The target is a minimal CRISPR polymerase domain-containing protein from the Terrabacteria group, possibly a single domain of it.

Target sequence: MKKMYAFFDGDNIGSTIEILLTEGQIEKASNLSKNIQIALTEIEGFLKSKKGIEIIILGGDDILISYSSLEKEEALLEDVKSRFLKRTGNTMSCGVSENLSEAIWNLHLAKLYGKNMIKGIK

Starting antibody Fv, numbered sequentially along each chain: VH: EVQLVESGGGLVQPGGSLRLSCAASGFTFSKSEMHWVRQAPGKGLEWVAYIVPEVNATSYADSVKGRFTISADTSKNTAYLQMNSLRAEDTAVYYCARIDVDPKIDNGLTLDYWGQGTLVTVSS VL: DIQMTQSPSSLSASVGDRVTITCRASQSIYFFLAWYQQKPGKAPKLLIYSASKLQSGVPSRFSGSRSGTDFTLTISSLQPEDFATYYCQQNKKLDHLTFGQGTKVEIK

Co-folded model of the target and the binder:
């Protein structure tokens, strides 16, 4: 079976933290950092509840998973984005492909096309 | 058979302008990301700017923002770097390099091909 | 910006020596790291991508490894043509690439 890759990255996380720190809002920057960690923990539990998903990267604001076949693939990937948004107030972009380099490129395209989207789903 | 040929370097006074060209051949230009990387004499590599011709997206190093403009002409397979308000610290060999994003190529989205460079000297 | 700290800045070695160059990222870049070789008067050439994968046409004496944010380029048996400067480079952020400051390998 073809192995699929989905690579997620939080949108504007670095710039959001930089702006908060520049404006002297240290507590808000710390809270965002904590909420990102909480979001990733919740997303990890969600993904582990699904059969056939391997978590390759889970750290910072990045998630890389692989899977061979998923029922309702787009809905599952959008659920990951939704969970991150609810905890952090920031969106995620995602790239998908059977080729890891292309999934990374699709993530890059998602960022270029306006963020908060999944590229590479048929 | 991949070729990247830089041109347009030379001697220019501080405050002057120069336009560099990077003529590309041997690959699908629209399936690439074009970068400029510079190297001051005796120093290391410094990333300068990129363009994604497919969507005309650009980004710049902080050291050149507001002074340099990267562009591309897909009909000529050529990337350009317009350099304005040049300073002595802009003196360097300027390389163009590409990231090939064709899914048939496994290069980890790296600068897998570089031109030979063009020298820009900013001096009184 | 992701900063890449490379060491040593230079080293001298003899033909046949094992050479190790290290690079540290200021934040996690996972496996998104490349190594380049640059000979005097020439453009850089890609050696290693994705931290450990060898570019086509690069001799097998070159290898790359990763431990967290620490990356290593190893030349198992230095050859005369390996006299060069070596750079690491992160490509986790494709819209803002950064390089290490370089390591010059001199043949004794």
């Amino acid at each position: 079976m073809k192995k699929m890759y989905a690579f997620f990255d939080g949108d504007n996380i670095g710039s959001t933290i930089e702006i908060l720190l520049t404006e002297g809002q240290i507590e808000k920057a710390s809270n965002l950092s904590k909420n990102i960690q909480i979001a990733l923990t919740e997303i990890e539990g969600f993904l582990k509840s699904k059969k056939g998903i391997e978590i390759i990267i889970l750290g910072g604001d990045d998630i890389l998973i692989s899977y061979s076949s998923l029922e309702k693939e787009e809905a599952l990937l959008e659920d990951v984005k939704s969970r991150f948004l609810k905890r952090t107030g920031n969106t995620m972009s995602c790239g998908v492909s059977e080729n890891l380099s292309e999934a990374i490129w699709n993530l890059h395209l998602a960022k270029l096309y306006g963020k908060n989207m999944i590229k590479g789903i048929k | 058979e991949v070729q990247l040929v830089e041109s347009g370097g030379g001697l220019v006074q501080p405050g002057g302008s120069l336009r560099l060209s990077c003529a590309a051949s041997g690959f699908t230009f629209s399936k690439s990301e074009m970068h400029w990387v510079r190297q001051a004499p005796g120093k290391g590599l410094e990333w300068v700017a990129y363009i994604v011709p497919e969507v005309n997206a650009t980004s710049y190093a902080d050291s050149v923002k507001g002074r340099f403009t990267i562009s591309a002409d897909t009909s000529k397979n050529t990337a350009y770097l317009q350099m304005n308000s040049l300073r002595a610290e802009d003196t360097a060999v300027y390389y163009c390099a590409r990231i090939d994003v064709d899914p048939k190529i496994d290069n980890g989205l790296t600068l897998d091909y570089w031109g030979q460079g063009t020298l820009v000297t900013v001096s009184s | 910006d992701i900063q890449m700290t490379q060491s040593p800045s230079s080293l001298s070695a003899s033909v046949g020596d094992r050479v190790t160059i290290t690079c540290r990222a200021s934040q996690s870049i996972y496996f998104f790291l490349a190594w380049y070789q640059q000979k005097p008067g020439k453009a850089p050439k890609l050696l290693i991508y994705s931290a450990s994968k060898l570019q086509s046409g690069v001799p097998s004496r070159f290898s790359g490894s990763r431990s967290g944010t620490d990356f290593t380029l190893t030349i198992s048996s230095l050859q005369p043509e390996d006299f060069a400067t070596y750079y690491c480079q992160q490509n986790k952020k494709l819209d803002h690439l950064t390089f290490g400051q370089g390591t010059k390998v001199e043949i004794k």

Every structure and binding outcome here is predicted by computation, and none is measured.

The first round combines heavy V55→Y / light Y30→D, which scores far below the starting design, the initial template. Heavy V55 rests against target L112 and Y113. Light Y30 lies against target I57 and D62 and hydrogen-bonds to both D62 and the G59 backbone. An aspartate would give up the ring and bring a negative charge near D62, while tyrosine may crowd heavy position 55. The variant cannot be placed reliably, and either edit could be responsible.

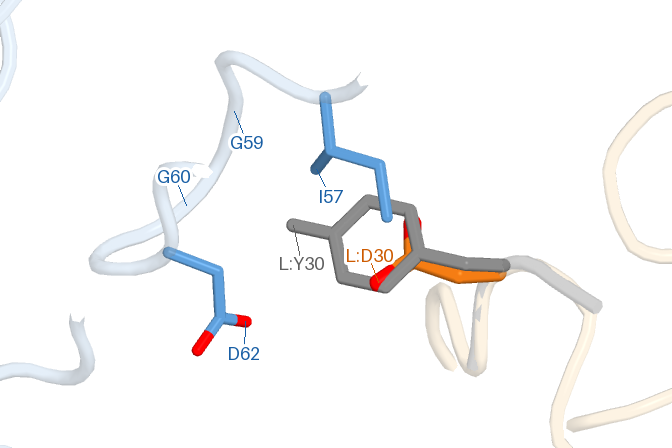
Light Y30→D, laid onto the template's pose near target I57, G59, G60 and D62, with the old side chain gray, the new one orange and target residues blue. In every panel, a dashed line is a polar contact in that particular model; the text goes by what most predictions agree on, which may be fewer bonds.

Heavy K104→R / light K93→D is predicted to improve binding and becomes the template. Neither position touches the target steadily before or after, and heavy Y50 loses its packing against target H108. The contacts do not explain the gain.

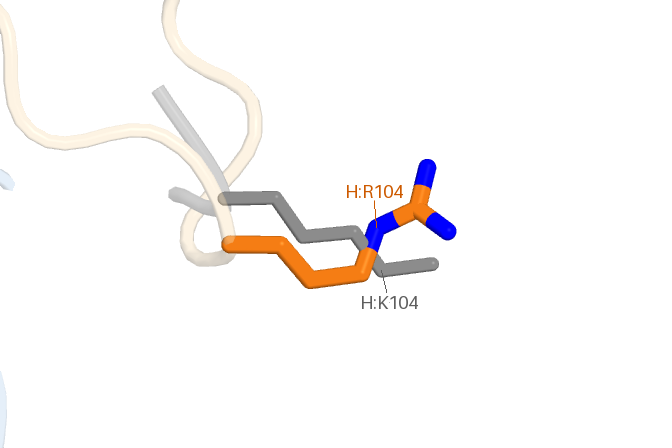
Heavy K104→R, with no target residue near enough to draw.

Light F31→L is strongly disfavored by the calculation. This CDR-L1 phenylalanine leans on target L100, and with leucine the model finds no dependable binding mode. Both side chains are hydrophobic, so the ring's reach or flat shape probably matters.

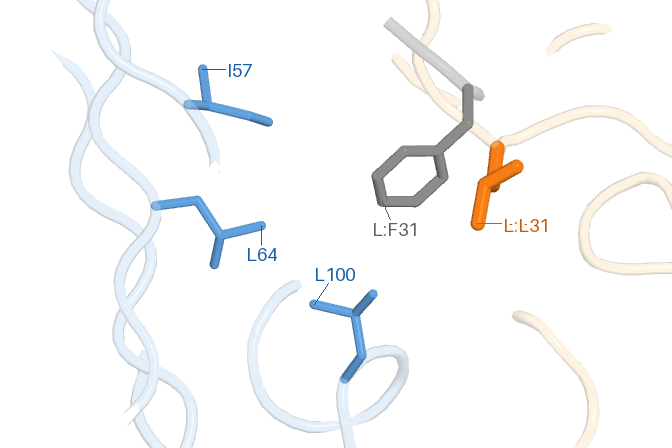
Light F31→L beside target I57, L64 and L100.

With heavy E33→I / light F32→S, the antibody is much less likely to bind, by the model. Heavy E33 contacts target W105 and hydrogen-bonds to H108, while light F32 covers target F7 and I104. Isoleucine cannot form that bond, and serine would leave the nonpolar patch exposed. The variant's placement is uncertain, and the two effects cannot be separated.

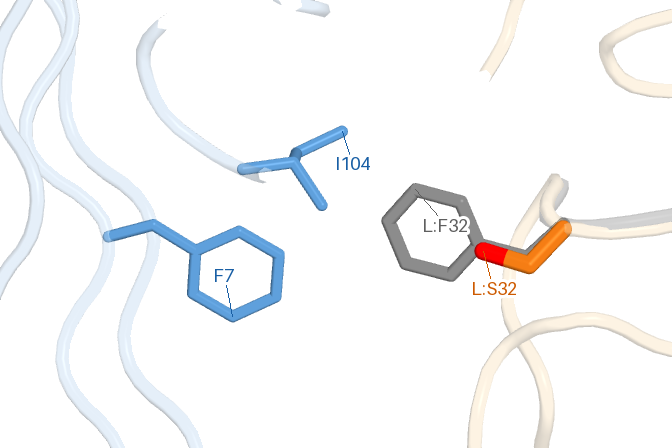
Light F32→S, laid onto the template's pose beside target F7 and I104.

The next round, heavy G108→P / light F31→L, scores far below the template and yields no trustworthy complex. Heavy G108 only grazes target S101, and proline would restrict the CDR-H3 backbone there. However, replacing light F31, the partner of target L100, is already very costly alone, so little can be inferred about proline.

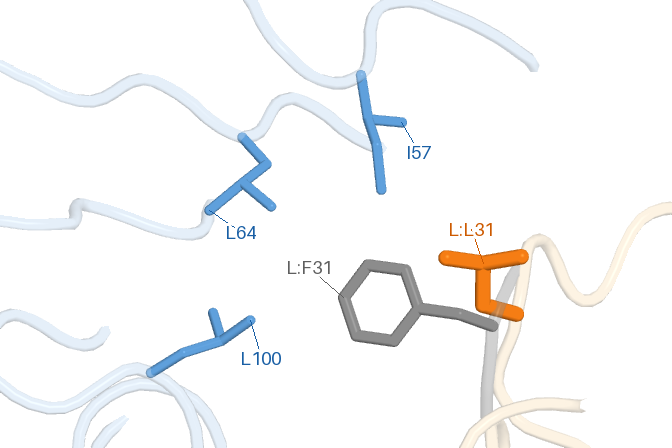
Light F31→L near target I57, L64 and L100.

Light Y30→R / light L94→D is computed to be highly unfavorable. Arginine could in principle pair with target D62, but it lacks the ring that tyrosine lays against I57. Aspartate puts a charge where light L94 offers a nonpolar surface to target H108. The model settles on no clear arrangement, leaving each edit's share unknown.

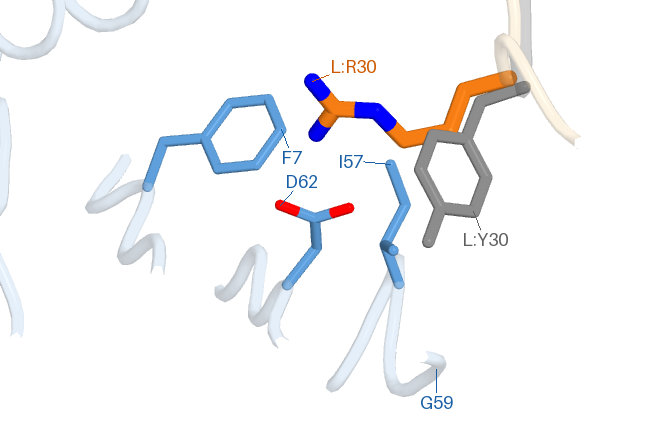
Light Y30→R, laid onto the template's pose near target F7, I57, G59 and D62.

Heavy G108→Q scores about level with the template, which is kept. Where glycine merely brushes target S101, glutamine hydrogen-bonds to it through both backbone and side chain. The cost of ordering a flexible side chain and stripping its water may offset those bonds.

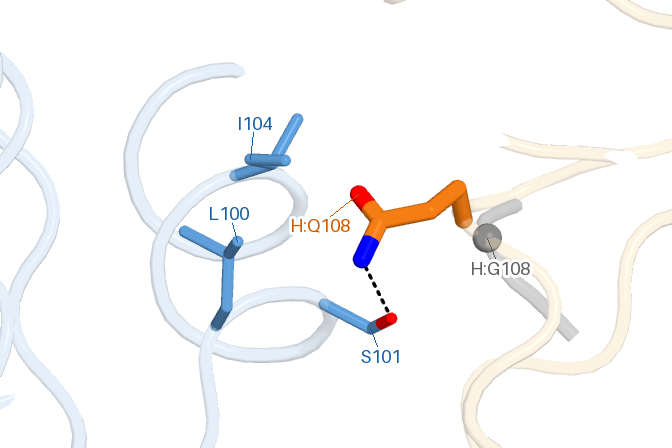
Heavy G108→Q beside target L100, S101 and I104.

The calculation heavily disfavors heavy A57→H / light Y30→R and cannot position the variant with confidence. Histidine needs more room than the alanine that meets target L112. Arginine again displaces the tyrosine that serves target I57, G59 and D62. Either change might disrupt the fit.

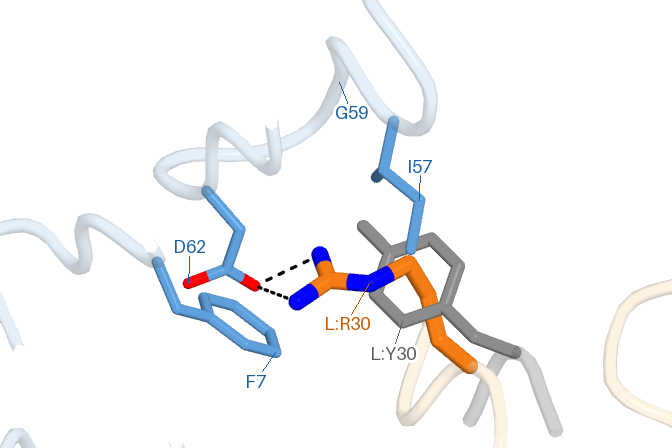
Light Y30→R near target F7, I57, G59 and D62.

Heavy E33→L / light H96→G is predicted to impair binding severely, and no reliable complex emerges. Leucine might suit target W105 but cannot reproduce glutamate's hydrogen bond to H108. Light H96 has no persistent target contact, though glycine could loosen CDR-L3. This round isolates neither edit.

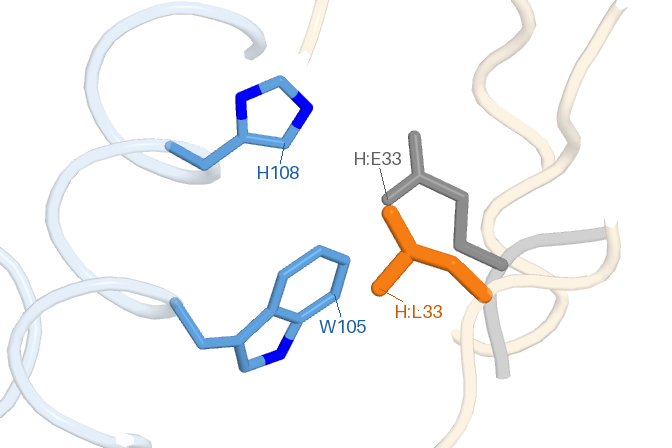
Heavy E33→L beside target W105 and H108.

On its own, heavy A57→Y scores far below the template. Alanine's methyl group touches target L112, whereas the tyrosine variant has no well-defined placement. Together with the histidine variant, this suggests that this part of CDR-H2 has too little room for a ring.

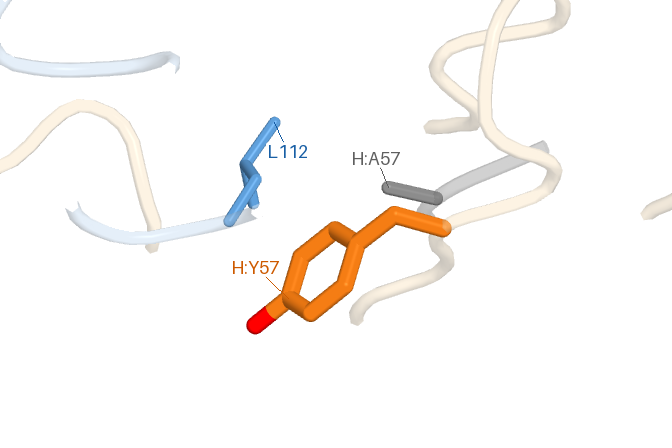
Heavy A57→Y next to target L112.

Heavy E33→T is favored by the calculation and is carried forward. Threonine keeps the contact with target W105 and gives up the hydrogen bond to H108, which now bonds to heavy Y50. A short, neutral, polar side chain may spare the cost of burying a charge while letting the tyrosine reach the histidine. Glutamate's bond is thus dispensable. The earlier isoleucine and leucine may have been too bulky or nonpolar, or their companion edits may have caused those losses.

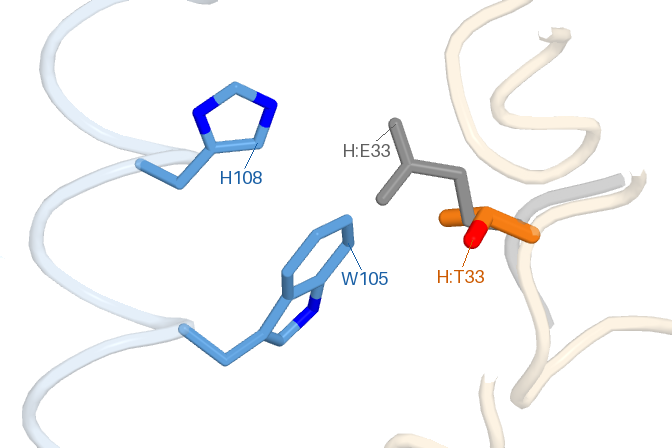
Heavy E33→T beside target W105 and H108.

Heavy V52→T / heavy V101→I is computed to be very unfavorable. Both valines press against target W105 in the template. The variant binds in a different modelled orientation, with heavy T52 hydrogen-bonded to the target L112 backbone and heavy I101 against target L109 and Y113. Both positions leave the tryptophan, which suggests that its surroundings are sensitive to added polarity, added bulk or both.

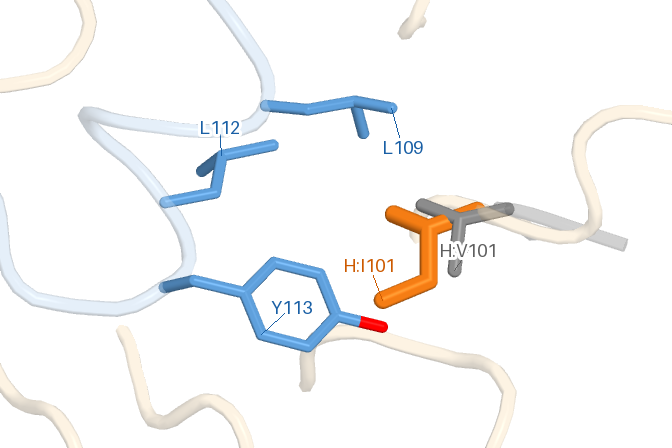
Heavy V101→I near target L109, L112 and Y113, with the old binder laid onto the new pose.

Light F31→L, now made on the template carrying heavy T33, is again predicted to impair binding greatly. Here phenylalanine spans target I57, L64 and L100, while leucine holds no lasting contact. This supports the inference that the patch needs the larger ring.

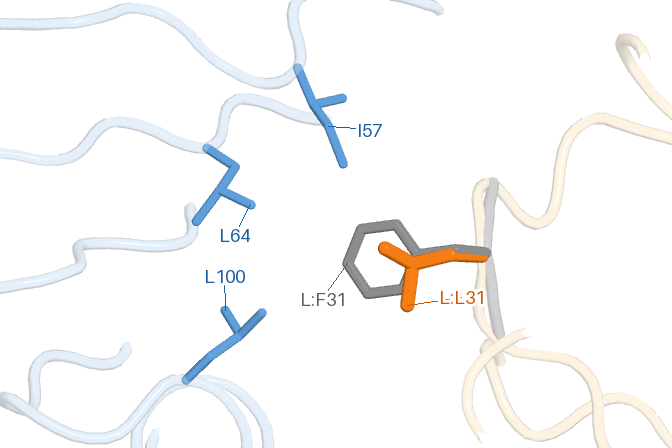
Light F31→L facing target I57, L64 and L100.

Heavy V55→I / heavy D106→N scores above the template and replaces it. Valine at this stage touches only target Y113, whereas the slightly longer isoleucine reaches L112 as well. Asparagine in CDR-H3 keeps aspartate's hydrogen bond to target S101 without the charge. Light F31 loses contact with target I57. Fuller nonpolar packing and a neutral partner for the serine are both plausible contributors, but neither is tested alone.

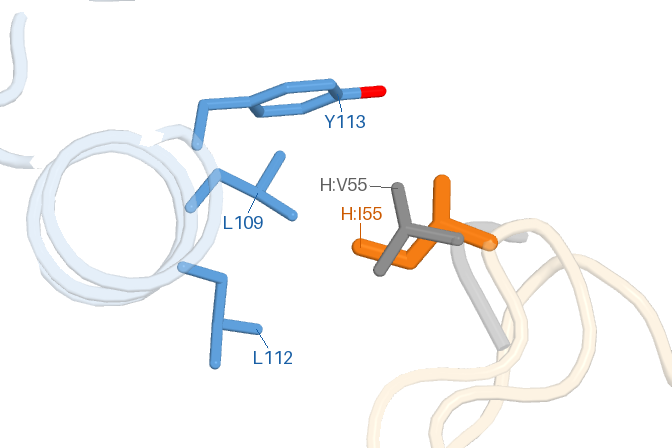
Heavy V55→I near target L109, L112 and Y113.

By the model, heavy Y50→G / light D95→S makes the antibody far less likely to bind. Glycine removes the tyrosine's hydrogen bond to target H108 and offers no contact in return. Light D95 only skims target H108 and L112, and serine still skims H108. New contacts from heavy L109 to target S101 and from light L94 to target W105 do not compensate. Losing the tyrosine is the likelier cause, though the pairing leaves this unproven.

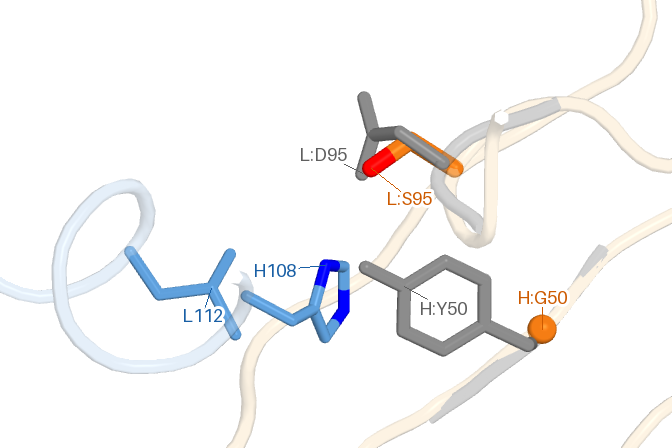
Heavy Y50→G / light D95→S near target H108 and L112.

The best design carries heavy E33→T / heavy V55→I / heavy K104→R / heavy D106→N / light K93→D. It scores far above the start, and its interface is predicted with confidence.

Final sequence: VH: EVQLVESGGGLVQPGGSLRLSCAASGFTFSKSTMHWVRQAPGKGLEWVAYIVPEINATSYADSVKGRFTISADTSKNTAYLQMNSLRAEDTAVYYCARIDVDPRINNGLTLDYWGQGTLVTVSS VL: DIQMTQSPSSLSASVGDRVTITCRASQSIYFFLAWYQQKPGKAPKLLIYSASKLQSGVPSRFSGSRSGTDFTLTISSLQPEDFATYYCQQNKDLDHLTFGQGTKVEIK

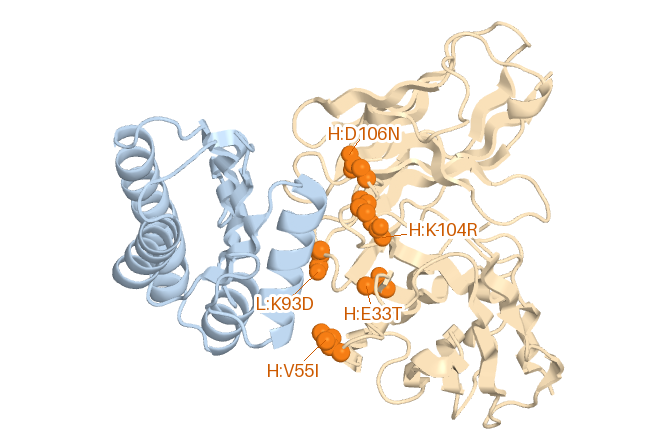
The final complex, with the target pale blue, the binder pale orange and side chains that differ from the start as orange spheres.

On this target, the predictions favor a close fit along the helical face around W105. That tryptophan is met by compact side chains at heavy T33, V52 and V101, together with heavy L109, which also covers target I104. Target H108 takes a hydrogen bond from heavy Y50 and nonpolar contact from light L94. Target L112 and Y113 suit an aliphatic residue such as heavy I55, with a small alanine at heavy 57. At the helix's other end, heavy N106 bonds to target S101, and heavy P103 contacts E102 and bonds through its backbone to N99.

On the light chain, the predictions favor the aromatic run of CDR-L1: Y30 for target I57, G59 and D62, F31 for L100, and F32 for F7 and I104. Light K92 supplies a salt bridge to target D62.

The clearest things to avoid are leucine at light 31 and a bulky ring at heavy 57, each strongly disfavored alone. Paired edits also argue, less directly, against replacing light Y30, light F32 or heavy Y50, or disturbing the valines around target W105. Extra hydrogen bonds to target S101 from heavy 108 bring no clear predicted gain.